# An antibody Fv against a Micromonospora flavin reductase

The surface that the binder covers on this flavin reductase from Micromonospora is mostly helical, with an adjoining loop. It combines small and aliphatic side chains with several arginines and a few acidic residues. The sequence shown may represent only one domain of the protein.

Target: MWTCDACGRDWPCPATRATPTDAARRATLIPEFSRITRRAIRDLRGRPGGPDPIAIVRRFLWFLPLTDEEARAVALRLR

Starting Fv: VH: EVQLLESGGGLVQPGGSLRLSCAASGFTSFILFMMWVRQAPGKGLEWVSGIPFFASTPVYADSVKGRFTISRDNSKNTLYLQMNSLRAEDTAVYYCAYPDDNFDVGGIMNIWGQGTMVTVSS VL: DIQMTQSPSTLSASVGDRVTITCRASQSIGNYLAWYQQKPGKAPKLLIYKASTLKSGVPSRFSGSGSGTEFTLTISSLQPDDFATYYCQQYYSLYTFGQGTKVEIK

Computed backbone of the complex, before any changes:
Amino acid sequence: MWTCDACGRDWPCPATRATPTDAARRATLIPEFSRITRRAIRDLRGRPGGPDPIAIVRRFLWFLPLTDEEARAVALRLR
Amino acid sequence: EVQLLESGGGLVQPGGSLRLSCAASGFTSFILFMMWVRQAPGKGLEWVSGIPFFASTPVYADSVKGRFTISRDNSKNTLYLQMNSLRAEDTAVYYCAYPDDNFDVGGIMNIWGQGTMVTVSS
Amino acid sequence: DIQMTQSPSTLSASVGDRVTITCRASQSIGNYLAWYQQKPGKAPKLLIYKASTLKSGVPSRFSGSGSGTEFTLTISSLQPDDFATYYCQQYYSLYTFGQGTKVEIK
């Protein structure tokens, strides 16, 4: 579920994350990926040694230039 | 049951201002994204504006940029649309809408209010 | 801006008919396409999202198909409750509705 079928790496894969986005595309990405991030926080934090919620937010909301403080606030809101 | 209720519509002269409100109730989870959509009498649907919960990036249709401002008060679960410099072509029923957190897909309009009428006329 | 063009604008049909409405995007939108039904004086109702996924509670006579730039809504056997206006909507880059298709009783 959280790996890319095409490259075998963590989803979203590096090619996807490198693709530039404009404001109009980001507007539709935000609701979609906020939902995905909420699911990922629940799925990935349920295990011992799971990734920090800030890291999850940065991974799945990669198109937003968030500080650590902002990413923490987003992670708390998405729980 | 989730409900959206718009208010603040009415009759206003060209160049005037109105502020629309959308009260949300019955939610069991946090609202991630909210939108305004309008429909002129006898015409089709037109998306107006949207705002995410971390509100630094509201978005607008070109037809309203610079005149309308979307905002939200998360403590009241309320969405606002400040409409300035109103024109006759802004006459429409205004709906608030959102994709519902429990939906598998973001960016669609699953939950709609009943609408509030804005009439811009001399 | 992605333009959405629906056809036909108006369609006359009888109960029991198979109805097909088409929607064309000015550029590829993948499967980021929704269909809505609206009756006079009411808010729109979501029928289909992701081009072909039927929303829970929507009758199975409704189906959607297509990807990229060409999309179709089909009602397999028209019922009295289906006389309404139908809108497609892209949600790939901002949000744009088609002009609508009114389905009227023949």

Residues are numbered sequentially along each chain, without an antibody numbering scheme. All structures and binding effects described here are computed, and none has been measured. Each trial is compared with the baseline, the best design up to that point, which is initially the starting Fv.

## 1. Heavy Leu32Phe / light Ser93Ala

With heavy Leu32Phe and light Ser93Ala, the design ranks about level with the baseline. In CDR-H1, phenylalanine keeps the leucine's contacts with target Ser34 and Leu78 and also reaches Arg35. In CDR-L3, alanine rests against target Ala24, which serine only grazes. The added contact brings no net benefit, and neither edit is kept.

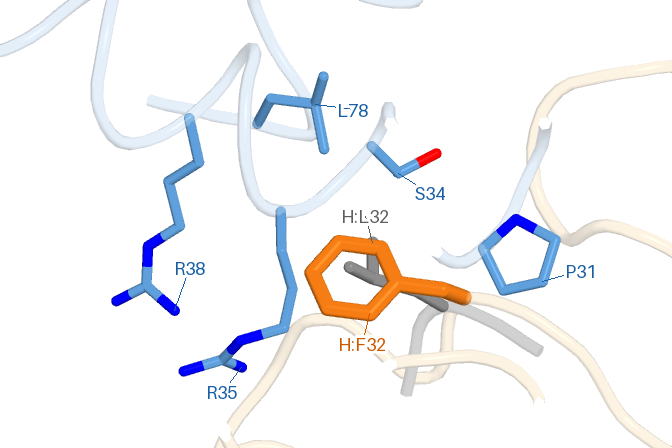
Heavy Leu32Phe near target Ser34, Arg35 and Leu78, with the old side chain gray, the new one orange and target residues blue. The close-ups each come from a single predicted structure, whose polar contacts are dashed; the text counts only contacts that most of the models share.

## 2. Heavy Phe33Val

Heavy Phe33Val makes a far poorer predicted binder. The CDR-H1 phenylalanine lies against target Pro31, a favorable pairing of an aromatic face with a proline ring. The variant cannot be placed on the target with confidence, plausibly because valine is too short to supply that support. Phenylalanine stays.

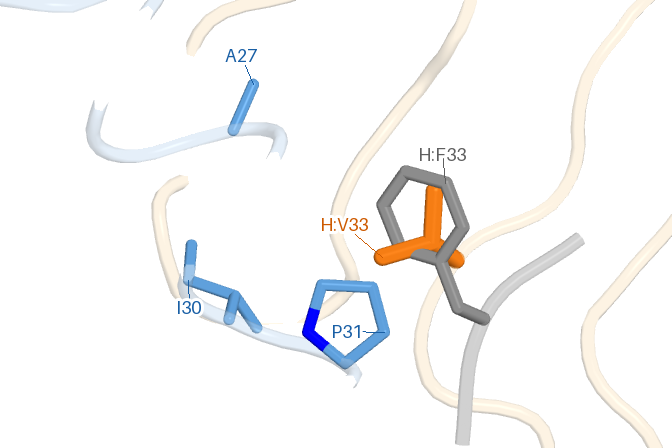
Heavy Phe33Val with target Ala27, Ile30 and Pro31.

## 3. Light Ser93Asp/Tyr95Ile

The light Ser93Asp/Tyr95Ile variant ranks far lower and is discarded. In the baseline, light Ser93 is only marginally in contact, while light Tyr95 presses against target Thr28. No reliable complex emerges after the edits. Losing the ring could be responsible, as could placing a charge at the edge of the interface, and the trial cannot separate the two.

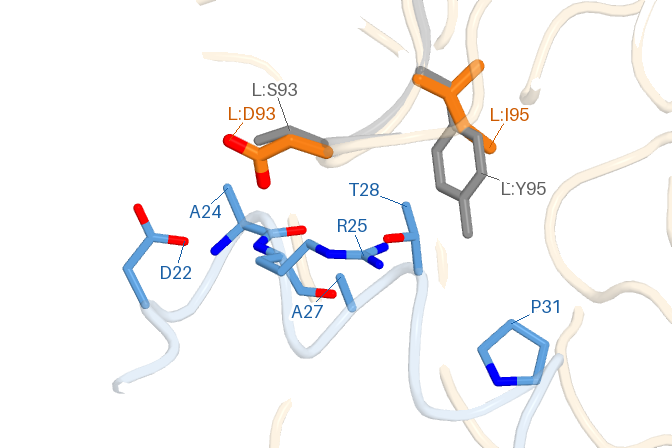
Light Ser93Asp/Tyr95Ile laid onto the baseline pose, near target Ala24, Arg25, Thr28 and Pro31.

## 4. Heavy Gly106Glu

Heavy Gly106Glu leaves the ranking essentially unchanged. The CDR-H3 glycine merely brushes target Glu32. Glutamate lies along target Arg35 and forms a salt bridge with it, but also brings its negative charge close to Glu32. Attraction and repulsion may cancel, and the baseline keeps glycine.

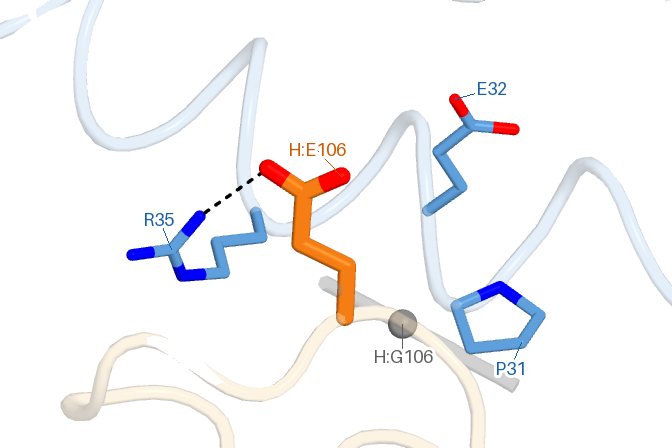
Heavy Gly106Glu beside target Pro31, Glu32 and Arg35.

## 5. Heavy Thr57Tyr

Heavy Thr57Tyr ranks higher and enters the baseline. Threonine at this CDR-H2 position scarcely reaches target Ile30, whereas tyrosine covers Ile30 together with Leu64 and Leu66 of the target loop. Burying more of this hydrophobic patch is the likely source of the gain. Elsewhere, the backbone of heavy Asp100 gains a hydrogen bond to target Arg35, and light Tyr32 loses its hydrogen bond and packing with target Glu32.

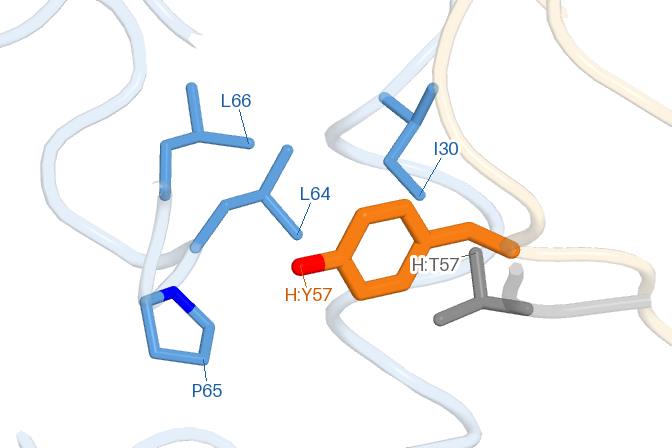
Heavy Thr57Tyr with target Ile30, Leu64, Pro65 and Leu66.

## 6. Light Tyr92Met

Light Tyr92Met gives a poorer predicted binder. The CDR-L3 tyrosine lies against target Arg25, while its backbone hydrogen-bonds to Arg25 and Thr28. Methionine preserves only the backbone bond to Arg25. A flat ring probably suits the arginine, and steadies the local backbone, better than a flexible chain does. Tyrosine is retained.

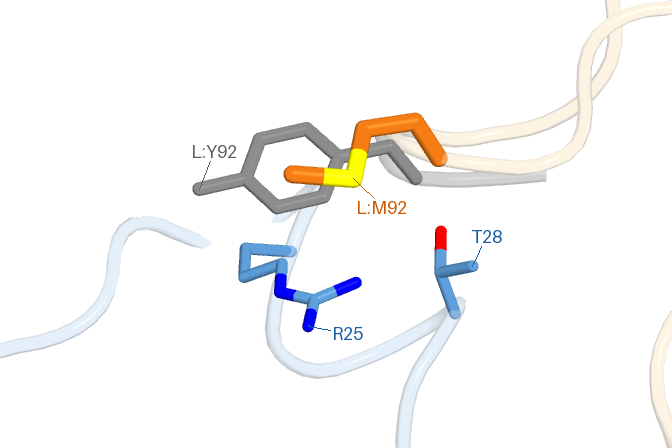
Light Tyr92Met next to target Arg25 and Thr28.

## 7. Heavy Asp100Val

After heavy Asp100Val, the design ranks much as before. The aspartate's backbone hydrogen bond to target Arg35 disappears, and valine makes no persistent contact with the target. Neighboring heavy Asp101 also loses its salt bridge to target Arg38. These CDR-H3 interactions appear dispensable, but the edit offers no advantage and is dropped.

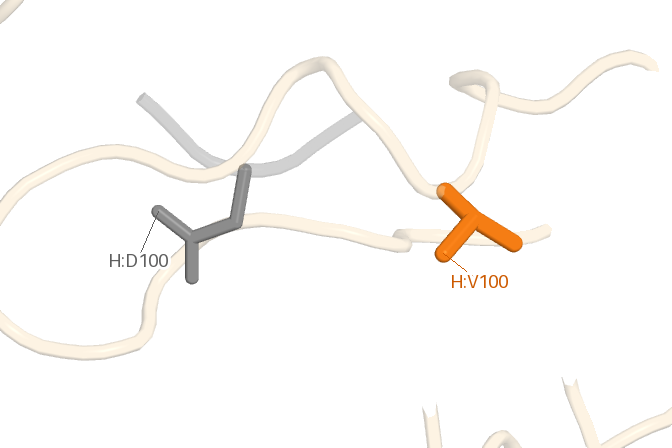
Heavy Asp100Val, with the old binder laid onto the new pose and no target residue near enough to draw.

## 8. Heavy Tyr57Val / light Tyr95Val

Combining heavy Tyr57Val with light Tyr95Val yields a far poorer predicted binder, and both tyrosines stay. In the baseline, heavy Tyr57 covers target Ile30, Leu64 and Leu66, while light Tyr95 contacts target Thr28 and hydrogen-bonds to the backbone of Ala27. The variant has no dependable binding geometry. Since the starting design tolerates a small threonine at heavy 57, suspicion falls on light 95, also edited in trial 3, although neither trial isolates it.

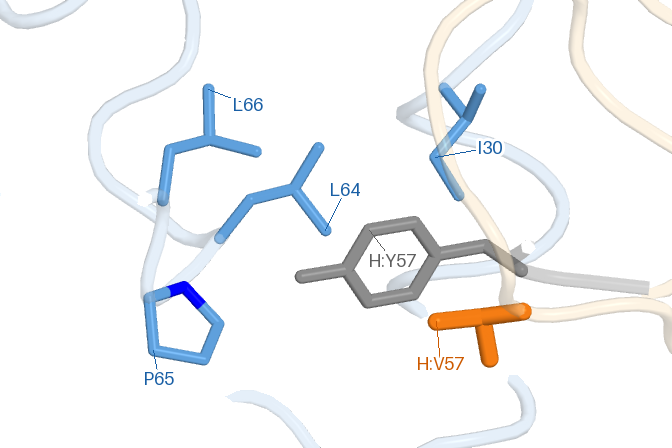
Heavy Tyr57Val laid onto the baseline pose, near target Ile30, Leu64, Pro65 and Leu66.

## 9. Light Tyr91Asp

Light Tyr91Asp ranks neither appreciably higher nor lower. The CDR-L3 tyrosine hardly meets target Thr28, and with aspartate the backbone forms a hydrogen bond to it. Meanwhile, heavy Phe103 exchanges a backbone bond to target Arg35 for packing against Arg35 and Ile36. The ring at light 91 seems to contribute little directly, and the edit is not adopted.

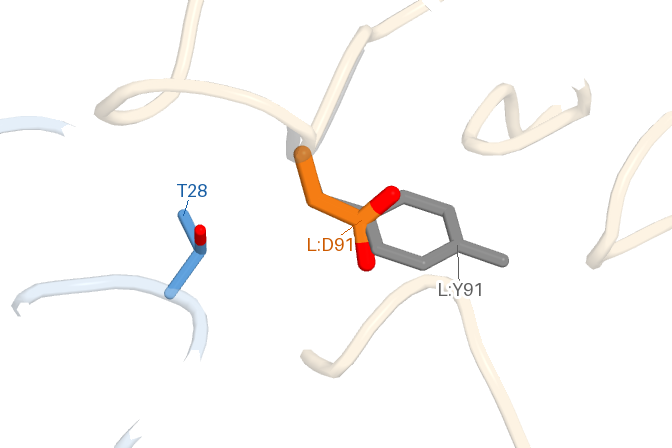
Light Tyr91Asp beside target Thr28.

## 10. Heavy Asp101Ser

The heavy Asp101Ser variant is a comparable predicted binder, so the baseline stands. Aspartate forms a salt bridge with target Arg38, whereas serine only skims Arg35 and Arg38. As in trial 7, losing this bridge costs little, perhaps because water solvates the separated charges nearly as well.

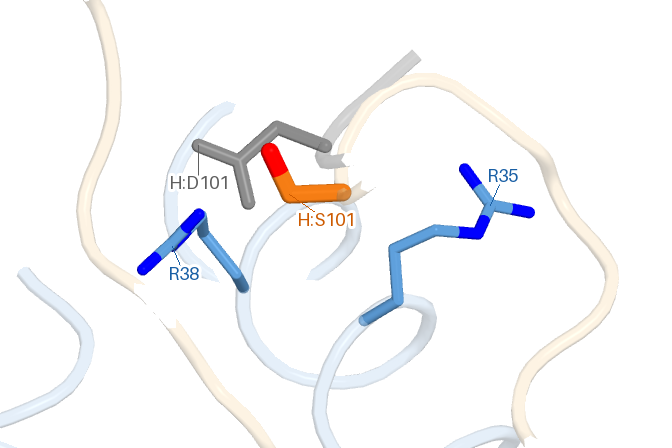
Heavy Asp101Ser with target Arg35 and Arg38.

## 11. Light Tyr95Trp

Light Tyr95Trp produces a better predicted binder and is carried forward. Tyrosine contacts target Thr28 and hydrogen-bonds to the backbone of Ala27. Tryptophan gives up that bond but spreads across Ala27, Thr28 and Pro31. These compact side chains leave room for a broad ring against the helix, and the wider coverage probably outweighs both the lost bond and the accompanying loss of heavy Asp100's backbone bond to target Arg35.

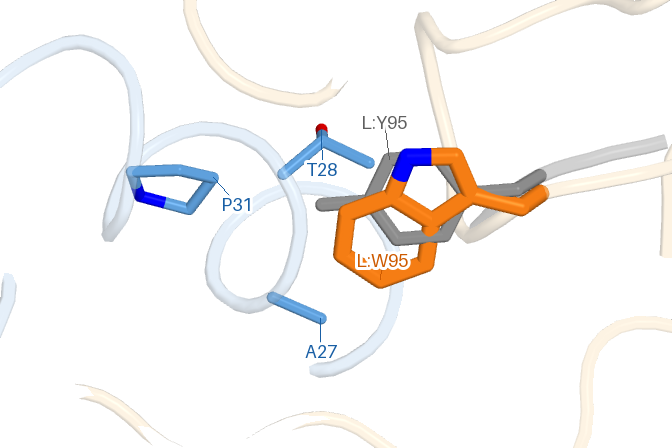
Light Tyr95Trp with target Ala27, Thr28 and Pro31.

## 12. Light Tyr32Arg

Light Tyr32Arg makes no appreciable difference to the ranking. In the current baseline this CDR-L1 tyrosine hydrogen-bonds to target Glu32, and arginine replaces that bond with a salt bridge. The charge pairing may only repay the cost of desolvating and ordering a long side chain. Tyrosine remains.

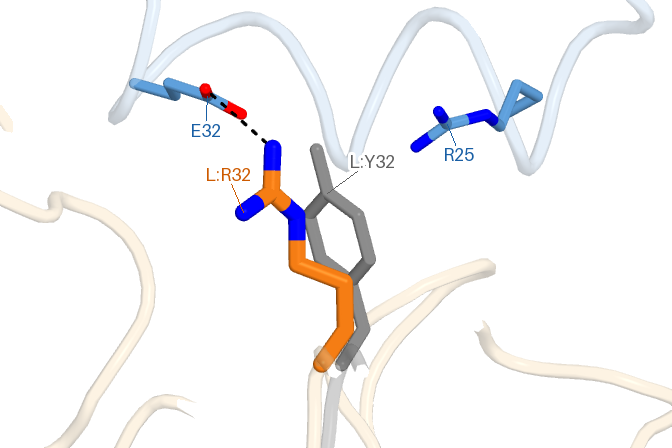
Light Tyr32Arg near target Arg25 and Glu32.

## 13. Heavy Phe103Glu / light Leu94Tyr

With heavy Phe103Glu and light Leu94Tyr, the design ranks higher and becomes the baseline. Heavy Phe103 has only slight contact with target Arg35, while the glutamate hydrogen-bonds to it through its own backbone, without a salt bridge. Light Tyr94 keeps the leucine's packing and backbone-to-backbone bond with target Ala24 and extends over Ala27. Both a more polar residue near the arginine and better coverage of the alanines could help, so neither edit can be credited alone.

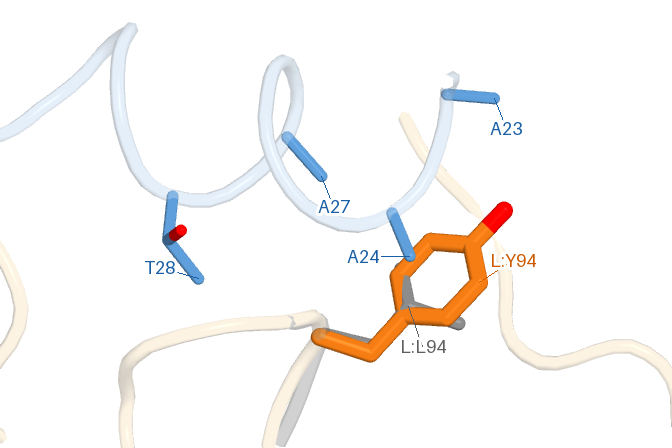
Light Leu94Tyr with target Ala23, Ala24, Ala27 and Thr28.

## 14. Heavy Phe30Asn

Heavy Phe30Asn ranks about the same and is set aside. Asparagine keeps the CDR-H1 backbone bond to target Arg38 but loses the ring's contact with Arg77. Packing also thins in CDR-H2, where heavy Phe53, Phe54 and Tyr57 lose target Val74, Leu64 and Leu66, respectively. The contacts do not explain why these losses are tolerated.

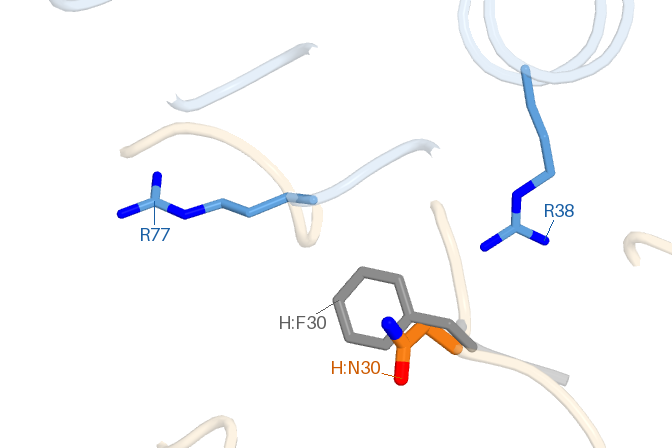
Heavy Phe30Asn between target Arg38 and Arg77.

## 15. Light Tyr32Arg

Tried on the updated baseline, light Tyr32Arg again leaves the ranking about where it was. Tyrosine now hydrogen-bonds to target Arg25 and Glu32 and rests against the latter. Arginine forms a salt bridge with Glu32 but approaches the like-charged Arg25, which may offset any benefit. The edit is not kept.

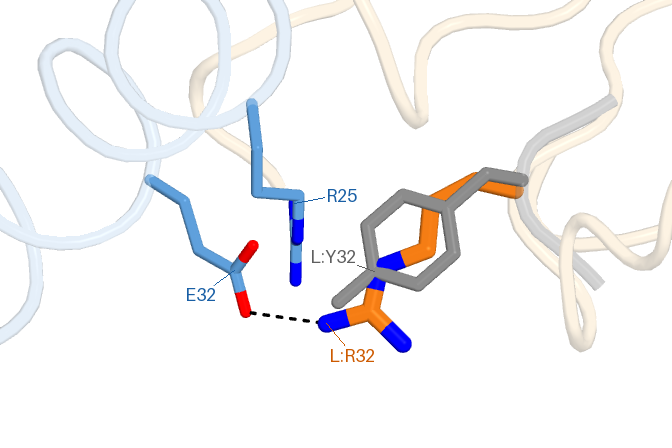
Light Tyr32Arg with target Arg25 and Glu32.

## 16. Light Tyr32Phe

Light Tyr32Phe is a similar predicted binder to the baseline. Without the hydroxyl, the bonds to target Arg25 and Glu32 and the packing on Glu32 vanish, leaving only a glancing contact with Arg25. Heavy Asp101 also loses a backbone bond to target Arg35. Tyrosine stays, although its polar contacts appear to be worth little.

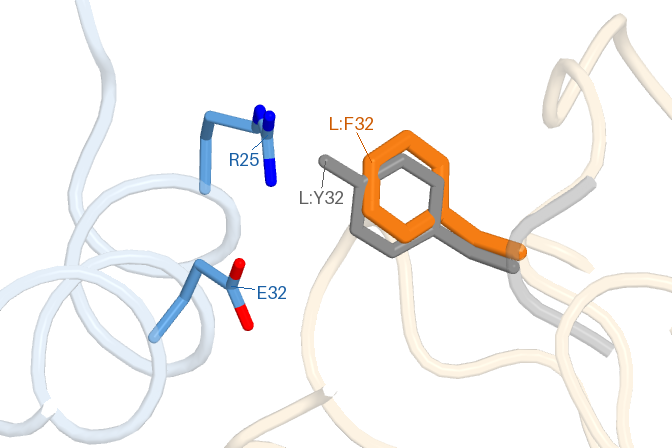
Light Tyr32Phe with target Arg25 and Glu32.

## 17. Heavy Tyr57Ile

Heavy Tyr57Ile ranks on a par with the baseline and does not replace it. Tyrosine now lies along target Leu64, Pro65 and Leu66 and hydrogen-bonds to the Pro65 backbone, whereas isoleucine contacts Ile30 and Leu64. Heavy Phe54 gains packing with target Ser34 and Leu78 and a backbone bond to Arg77. Heavy Phe30 and Phe53 lose target Arg77, and Phe53 also loses Val74. With this rearrangement, an aliphatic side chain apparently serves the patch as well as a ring.

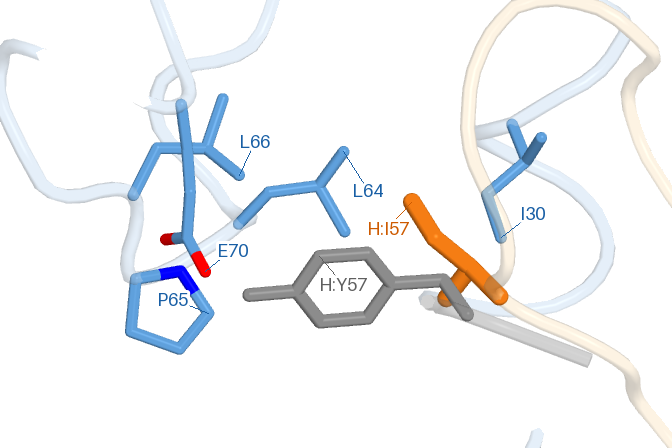
Heavy Tyr57Ile with target Ile30, Leu64, Pro65, Leu66 and Glu70.

## What the predictions favor

The best design is the one from trial 13, carrying heavy Thr57Tyr/Phe103Glu and light Leu94Tyr/Tyr95Trp. It ranks far higher than the starting Fv, and its interface is predicted with moderate confidence.

Final Fv: VH: EVQLLESGGGLVQPGGSLRLSCAASGFTSFILFMMWVRQAPGKGLEWVSGIPFFASYPVYADSVKGRFTISRDNSKNTLYLQMNSLRAEDTAVYYCAYPDDNEDVGGIMNIWGQGTMVTVSS VL: DIQMTQSPSTLSASVGDRVTITCRASQSIGNYLAWYQQKPGKAPKLLIYKASTLKSGVPSRFSGSGSGTEFTLTISSLQPDDFATYYCQQYYSYWTFGQGTKVEIK

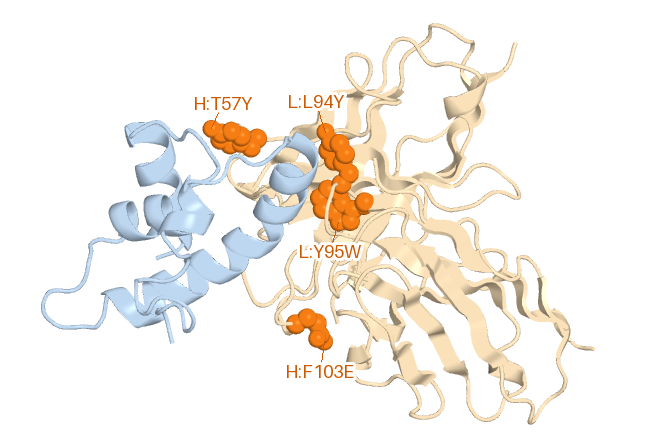
The final complex, with the target pale blue, the binder pale orange and side chains that differ from the start as orange spheres.

The predictions favor broad rings against the target helix running from Ala24 to Pro31. Phenylalanine at heavy 33 covers target Ile30 and Pro31, tryptophan at light 95 covers Ala27, Thr28 and Pro31, and tyrosine at light 92 lies against Arg25. Tyrosine at light 94 is supported only in combination with heavy Glu103.

The hydrophobic patch around target Leu64 favors a substantial nonpolar surface at heavy 57, from either tyrosine or isoleucine. Heavy Phe53 and Phe54 extend this coverage to target Leu61, Val74 and Leu78, though neither is tested by an edit.

Target Arg35 is held by CDR-H3 backbone hydrogen bonds, and adding or removing salt bridges around target Glu32, Arg35 and Arg38 changes little. The predictions argue mainly against replacing the rings at heavy 33 and light 92 and, on evidence from paired edits, against small branched side chains at light 95.